The binder, a helical minibinder of 67 residues, covered a mostly loop-built surface of SMAD specific E3 ubiquitin protein ligase 2, where neighboring phenylalanines lay among largely basic side chains. All structures and binding outcomes described here were computational predictions, not measurements.

Target sequence: MSNPGGRRNGPVKLRLTVLCAKNLVKKDFFRLPDPFAKVVVDGSGQCHSTDTVKNTLDPKWNQHYDLYIGKSDSVTISVWNHKKIHKKQGAGFLGCVRLLSNAINRLKDTGYQRLDLCKLGPNDNDTVRGQIVGKCGT

Starting binder sequence: DEERAEFERRFAGMSDAEEQAEKMRLFEAMHNTSSEAVRAYLRRQLSVLLGDDVDEGWAFYLAWLAQ

Here is the predicted structure of the unmutated complex.
């Protein structure tokens, strides 16, 4: 008898841990930021936010999210200063990491990774420093 | 109430660099005045820019001056 239909490449479940960020940029001479992270699965509408850690450049969140990742999905993890999010669009940005599908596949089940935070896009003039630490896997 | 709204309008649209310069100017002015009324007025402007962090900001300013 025939095998069931061809190959299936539906979304896979990954557990993302957003552990901490380190050495975030200090953009305000007179106060420290209140950092939180956002996790977005691009194209699917999945979105998560961590709690906010007050007055630090080295926030620790240790928060976990189940993500459902299709073959071509990417994940963006961005860090924001809660003191600034109500001012104007894009205010409070502290950096991001965009993980394309090949990076997700390479990094899953490899334990904790420290990744450099980057600008949001090529035309972004924001100063960005520091790293985010996390892992993904099953 | 109307005073705070005026400050908010004045500071609206400032870039991060412009806000930083404004905070520095206000702290310098607060340091240089002998008038308690002027100091209180300047502090009210700083509260729009820094919220609950004005005292922390003042401490950073004074530490910066001392170095």
């Amino acid at each position: 008898m025939s095998n069931p239909g061809g190959r299936r490449n539906g979304p896979v479940k990954l557990r993302l841990t957003v552990l901490c960020a380190k050495n975030l940029v200090k953009k305000d001479f007179f106060r420290l930021p209140d950092p939180f992270a956002k996790v977005v699965v691009d194209g699917s509408g999945q979105c998560h936010s961590t709690d906010t850690v007050k007055n630090t450049l080295d926030p620790k969140w240790n928060q976990h999210y189940d993500l459902y990742i299709g073959k071509s999905d990417s994940v963006t993890i961005s860090v924001w200063n809660h003191k600034k999010i109500h001012k104007k669009q894009g205010a409070g940005f502290l950096g991001c990491v965009r993980l394309l599908s090949n990076a997700i596949n390479r990094l899953k089940d490899t334990g904790y990774q420290r990744l450099d935070l980057c600008k949001l896009g090529p035309n972004d003039n924001d100063t960005v420093r520091g790293q985010i630490v996390g892992k993904c896997g099953t | 109430d109307e005073e705070r709204a005026e400050f908010e309008r004045r500071f609206a649209g400032m870039s991060d660099a412009e806000e930083q310069a404004e905070k520095m100017r206000l702290f310098e002015a607060m340091h240089n005045t002998s008038s308690e009324a002027v100091r209180a007025y300047l502090r009210r402007q700083l509260s729009v820019l820094l919220g609950d962090d004005v005292d922390e900001g003042w401490a950073f300013y004074l530490a910066w001056l001392a170095q």

Each trial was built on and compared with the reference, the best design up to that point. All replacements were in the binder.

The first trial made Gln20Glu in helix 2, where the glutamine had hydrogen-bonded to target Asp28. In the modelled complex, the variant bound more favorably than the starting design and became the reference. The glutamate packed against Asp28 and hydrogen-bonded to the backbone of target Phe29, which may have outweighed the repulsion between the acids.

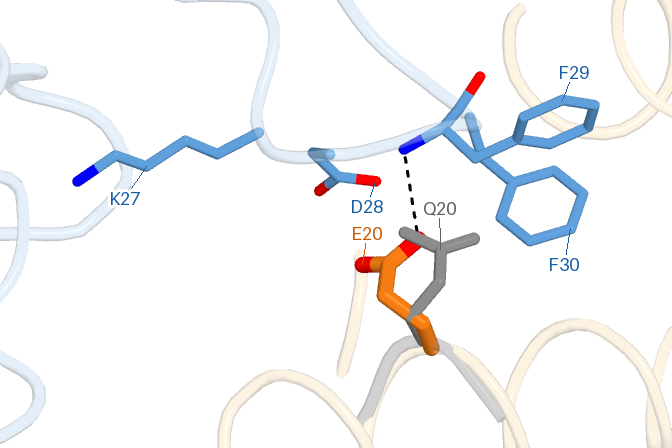
Gln20Glu (old side chain gray, new orange) with target Lys27, Asp28, Phe29 and Phe30 (blue). Here and below, any dashes link polar atoms that lie close in one sampled model; some don't hold up in repeat predictions, and the text doesn't count them.

Glu20Lys and Phe27Arg together replaced that glutamate and a helix 2 ring resting on target Phe30. Predicted affinity decreased sharply, and the pair was discarded. No reliable pose emerged. Added positive charge probably suited this basic surface poorly, although the replacements could not be assessed separately.

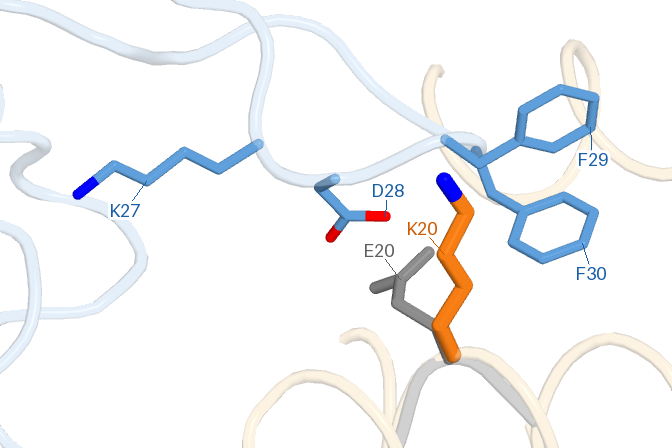
Glu20Lys, overlaid on the reference pose, with target Asp28, Phe29 and Phe30.

Glu56Tyr altered a helix 4 residue that had packed on target Arg31 and hydrogen-bonded to the backbone of target Leu32. Judged against the reference, it conferred greatly diminished predicted binding and was dropped. The tyrosine only grazed target Phe30, suggesting that the ring could not reproduce the glutamate's fit.

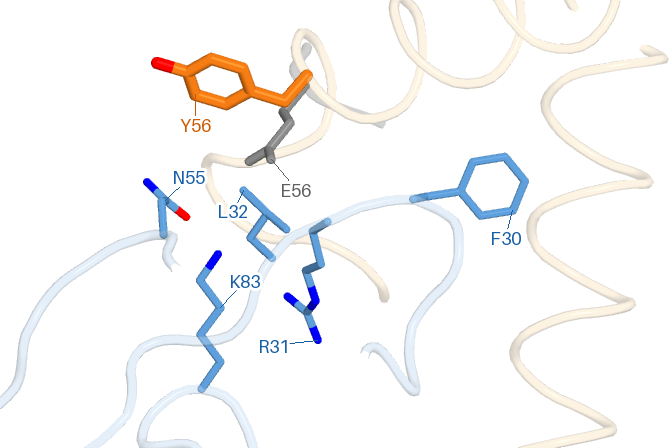
Glu56Tyr with target Phe30, Arg31 and Leu32.

Leu50Ala shortened a helix 3 residue that had met target Arg31 through packing and a backbone hydrogen bond. The variant was predicted to bind far less favorably and was rejected. Its placement was uncertain, but since alanine retains the backbone groups, lost nonpolar bulk was the likelier cause.

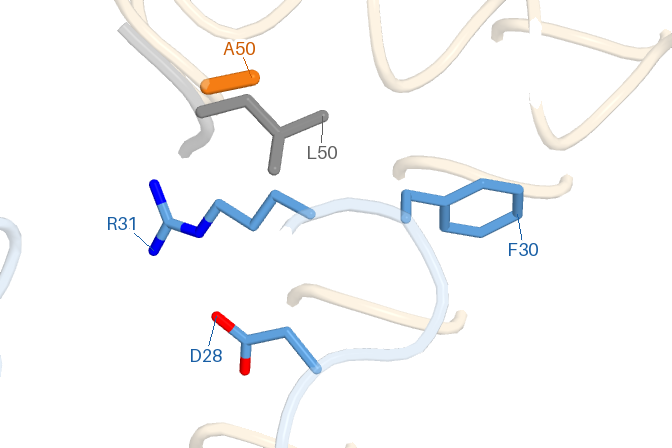
Leu50Ala with target Phe30 and Arg31.

Phe27Met was combined with Asp53Asn, exchanging the ring on target Phe30 and a loop aspartate salt-bridged to target Arg31 and Lys83. Computed affinity decreased greatly, and neither was kept. Methionine still touched Phe30, whereas asparagine traded the salt bridges for a hydrogen bond to Lys83, and binder Glu56 lost its contacts. Charge loss was a plausible but unisolated cause.

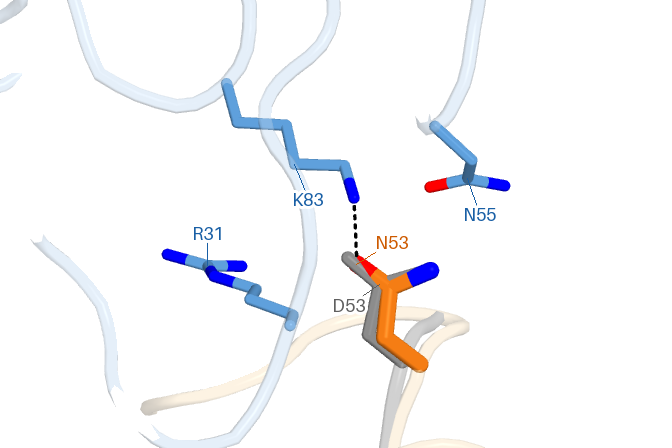
Asp53Asn with target Arg31, Asn55 and Lys83.

Glu56Asp shortened the side chain that had reached target Arg31 and the Leu32 backbone. It conferred much weaker predicted binding, leaving the reference unchanged. The model could not place the binder dependably. With charge conserved, insufficient reach seemed the likely explanation.

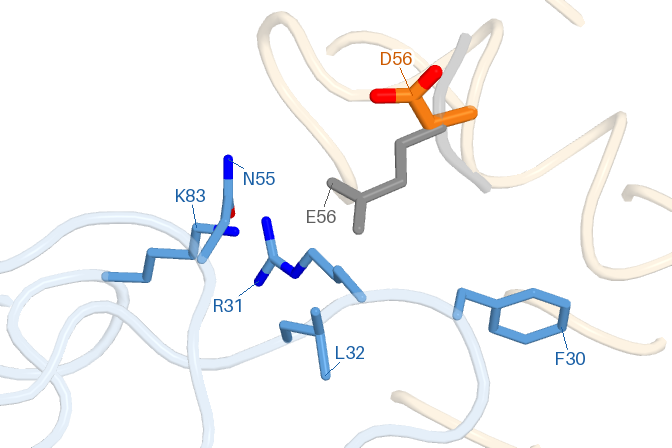
Glu56Asp with target Arg31, Leu32 and Asn55.

Lys23Gln and Trp64Met were introduced together. The helix 2 lysine had formed a salt bridge with target Asp28 and touched Phe30, while the helix 4 tryptophan had rested on target Phe29. The modelled variant bound more favorably and became the reference. Both new residues kept the ring contacts, and binder Glu20 now packed on both target phenylalanines. Reduced positive charge or easier packing may have offset the lost salt bridge, but neither replacement could be credited alone.

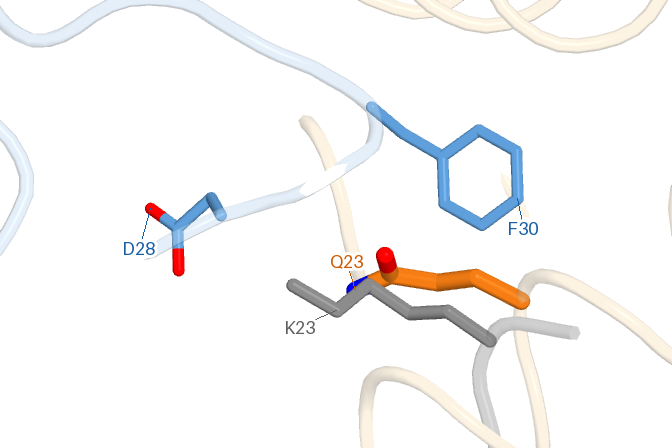
Lys23Gln with target Asp28 and Phe30.

Asp53Gln neutralized the loop residue paired with target Arg31 and Lys83. Predicted affinity fell steeply, and the variant was set aside. Glutamine packed on target Arg31 and Asn55 without salt bridges, and binder Glu56 and Gly57 lost their hydrogen bonds to the target backbone. The aspartate's charge thus appeared to anchor this whole segment.

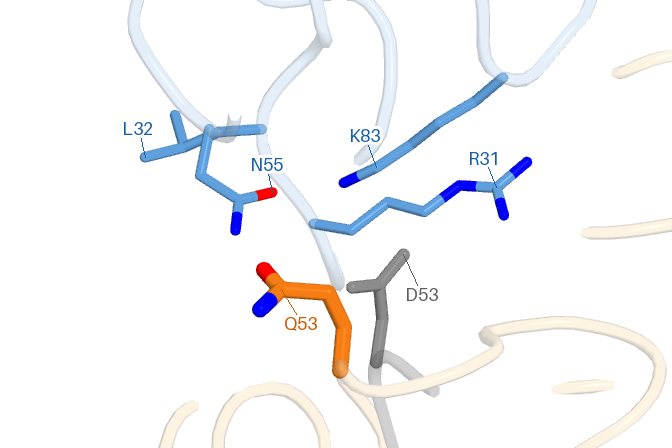
Asp53Gln with target Arg31, Asn55 and Lys83.

Asp16Lys reversed a helix 2 charge that had paired with target Lys84 and Lys87. Relative to the reference, it diminished computed binding and was not retained. The lysine instead engaged target Asp28 and the Lys27 backbone, apparently a poor exchange, and binder Glu20 lost its packing on the phenylalanines.

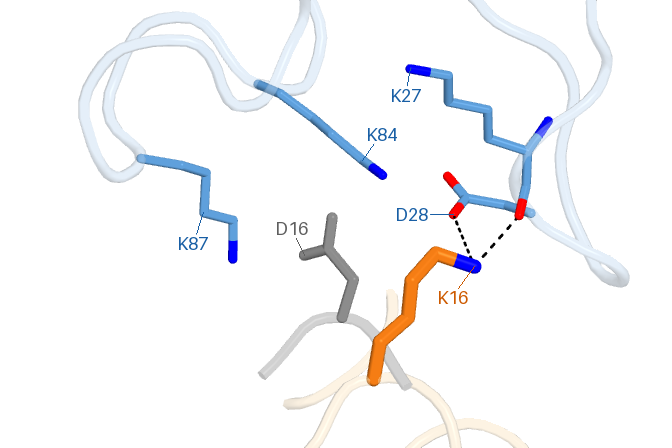
Asp16Lys with target Lys27, Asp28, Lys84 and Lys87.

Gly57Ser added a side chain where the helix 4 backbone had hydrogen-bonded to that of target Phe30. In the model, the variant bound less favorably and was dropped. Serine packed on Phe30 and bonded to its backbone, but binder Glu56 no longer packed on target Arg31. Even a small side chain may have crowded this close approach.

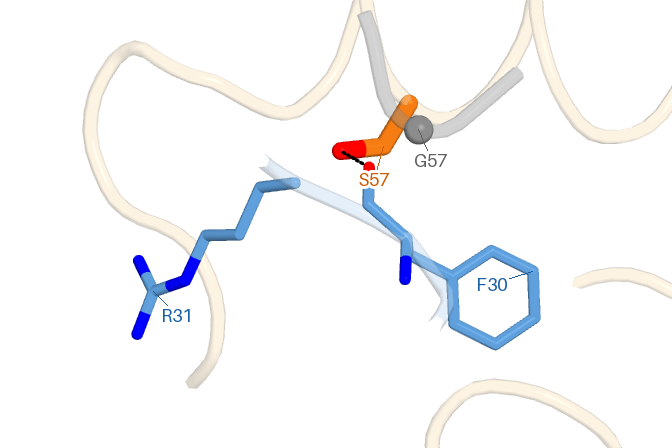
Gly57Ser with target Phe30 and Arg31.

Glu56Gln removed the charge from the residue contacting target Arg31 and the Leu32 backbone. Predicted affinity increased, and the variant became the reference. Glutamine preserved both interactions and added a hydrogen bond to target Asn55, probably because it offered the same length with an amide able to donate hydrogen bonds.

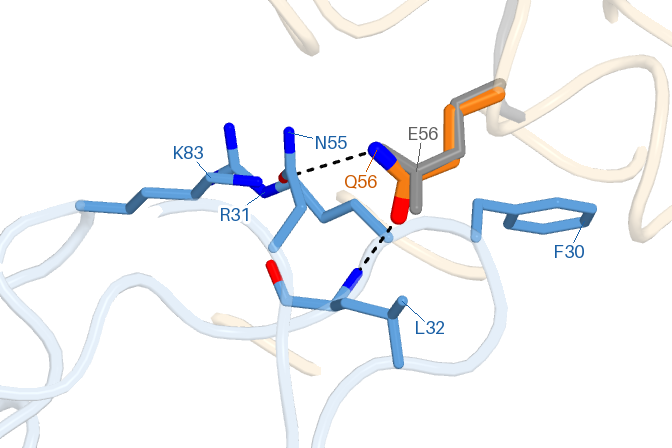
Glu56Gln with target Arg31, Leu32 and Asn55.

Phe60Tyr added a hydroxyl to a helix 4 ring lying against target Lys26, Phe30, Arg31 and Leu32. It conferred essentially no change in predicted binding, so the reference stood. Tyrosine touched target Phe29 in place of Leu32 and formed no hydrogen bond, suggesting that the ring was what mattered.

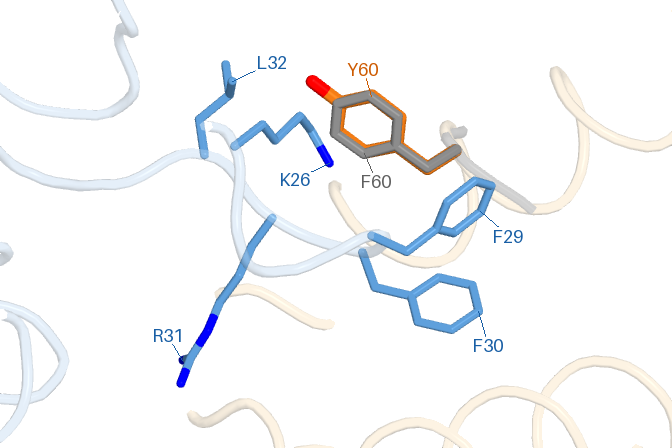
Phe60Tyr with target Lys26, Phe29, Phe30, Arg31 and Leu32.

Glu20Asn and Asp53Glu changed, respectively, the residue against target Phe29 and Phe30 and the partner of target Arg31 and Lys83. The modelled variant bound less favorably and was rejected. Asparagine bonded to the target backbone at Lys27 and Phe29 but left Phe30. Glutamate kept the salt bridges, yet binder Gln56 lost hold of target Arg31 and Leu32. Either change in length could have been responsible.

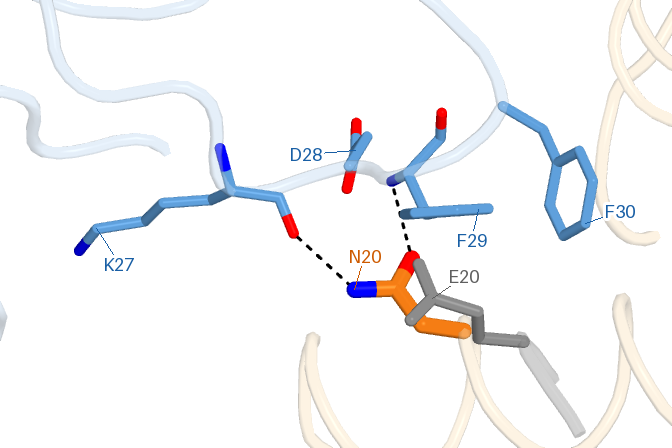
Glu20Asn with target Lys27, Asp28, Phe29 and Phe30.

Glu20Tyr and Met24Tyr put rings at helix 2 positions that had both touched target Phe30. Computed affinity decreased, and the pair was discarded. Tyr24 stayed on Phe30, while Tyr20 hydrogen-bonded to target Asp28 and the Lys27 backbone instead of the Phe29 backbone. Binder Asp16 lost its bridge to target Lys87, so the added bulk may have shifted the helix.

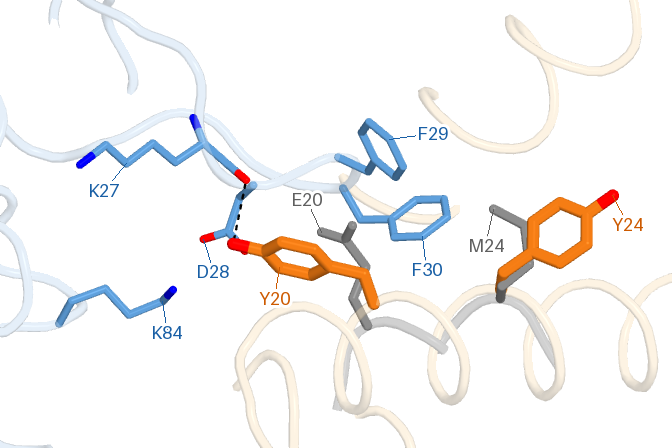
Glu20Tyr and Met24Tyr with target Lys27, Asp28, Phe29 and Phe30.

Phe27Trp enlarged the helix 2 ring resting on target Phe30. Against the reference, it conferred weaker predicted binding and was not adopted. Tryptophan kept that contact, but binder Leu50 lost its own with Phe30, and Glu20 no longer packed on target Phe29. The larger ring presumably displaced its neighbors.

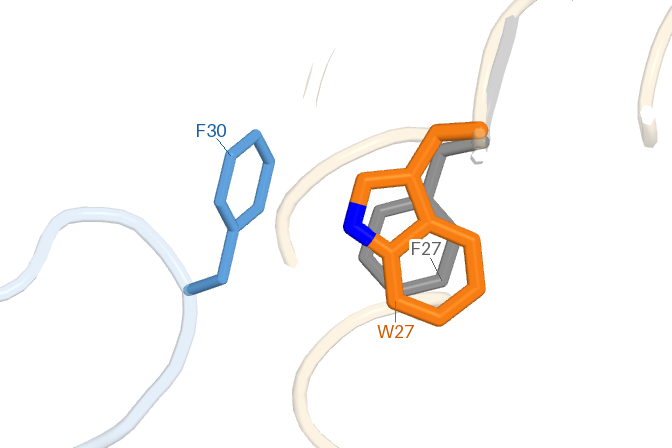
Phe27Trp with target Phe30.

Gln56Asn shortened the amide side chain that had engaged target Arg31, Leu32 and Asn55. The variant was predicted to bind less favorably and was dropped. Asparagine merely brushed target Phe30 and Asn55, and binder Asp53 lost its salt bridge to Arg31. As with aspartate here, the side chain appeared too short.

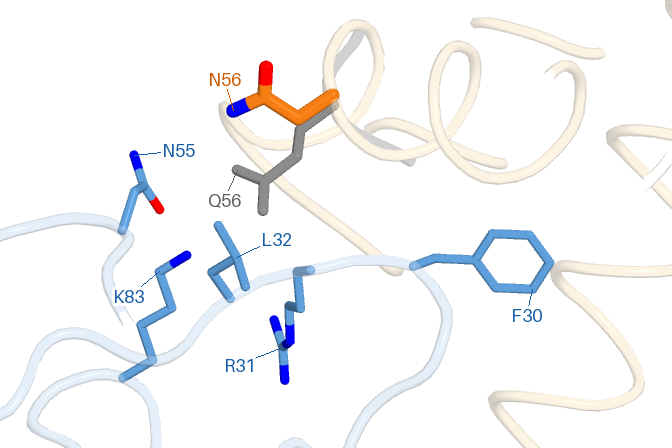
Gln56Asn with target Phe30, Arg31, Leu32 and Asn55.

The best design carried Gln20Glu, Lys23Gln, Glu56Gln and Trp64Met. It was predicted to bind far more favorably than the starting design, with a confidently modelled interface.

Final binder sequence: DEERAEFERRFAGMSDAEEEAEQMRLFEAMHNTSSEAVRAYLRRQLSVLLGDDVDQGWAFYLAMLAQ

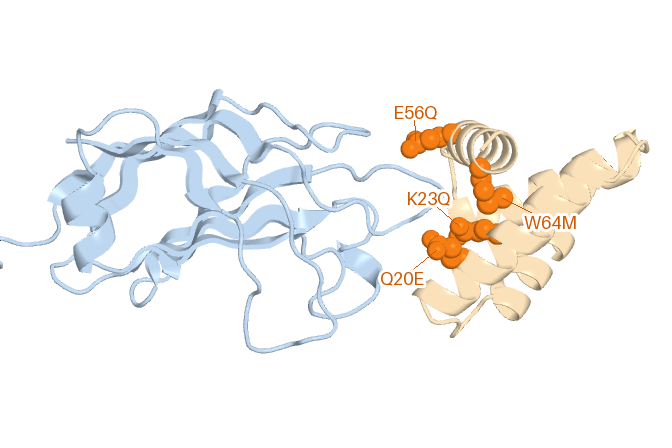
The final complex, with the target pale blue, the binder pale orange and side chains differing from the start as orange spheres.

Overall, the predictions favored a binder that closely enclosed target Phe30 and Arg31. On the binder, this meant phenylalanine at 27, leucine at 50, glycine at 57 and phenylalanine or tyrosine at 60, supported by Met24 and Tyr61. Acidic residues were preferred at 53, facing target Arg31 and Lys83, and at 16, facing target Lys84 and Lys87. Position 56 was best served by glutamine, long enough to reach the target's Leu32 backbone and Asn55. Position 20 favored glutamate bonded to the target's Phe29 backbone, despite nearby Asp28, while Gln23 and Met64 were supported only as a pair. The predictions argued against adding positive charge, neutralizing position 53, shortening 50 or 56, and adding bulk at 27, 56 or 57.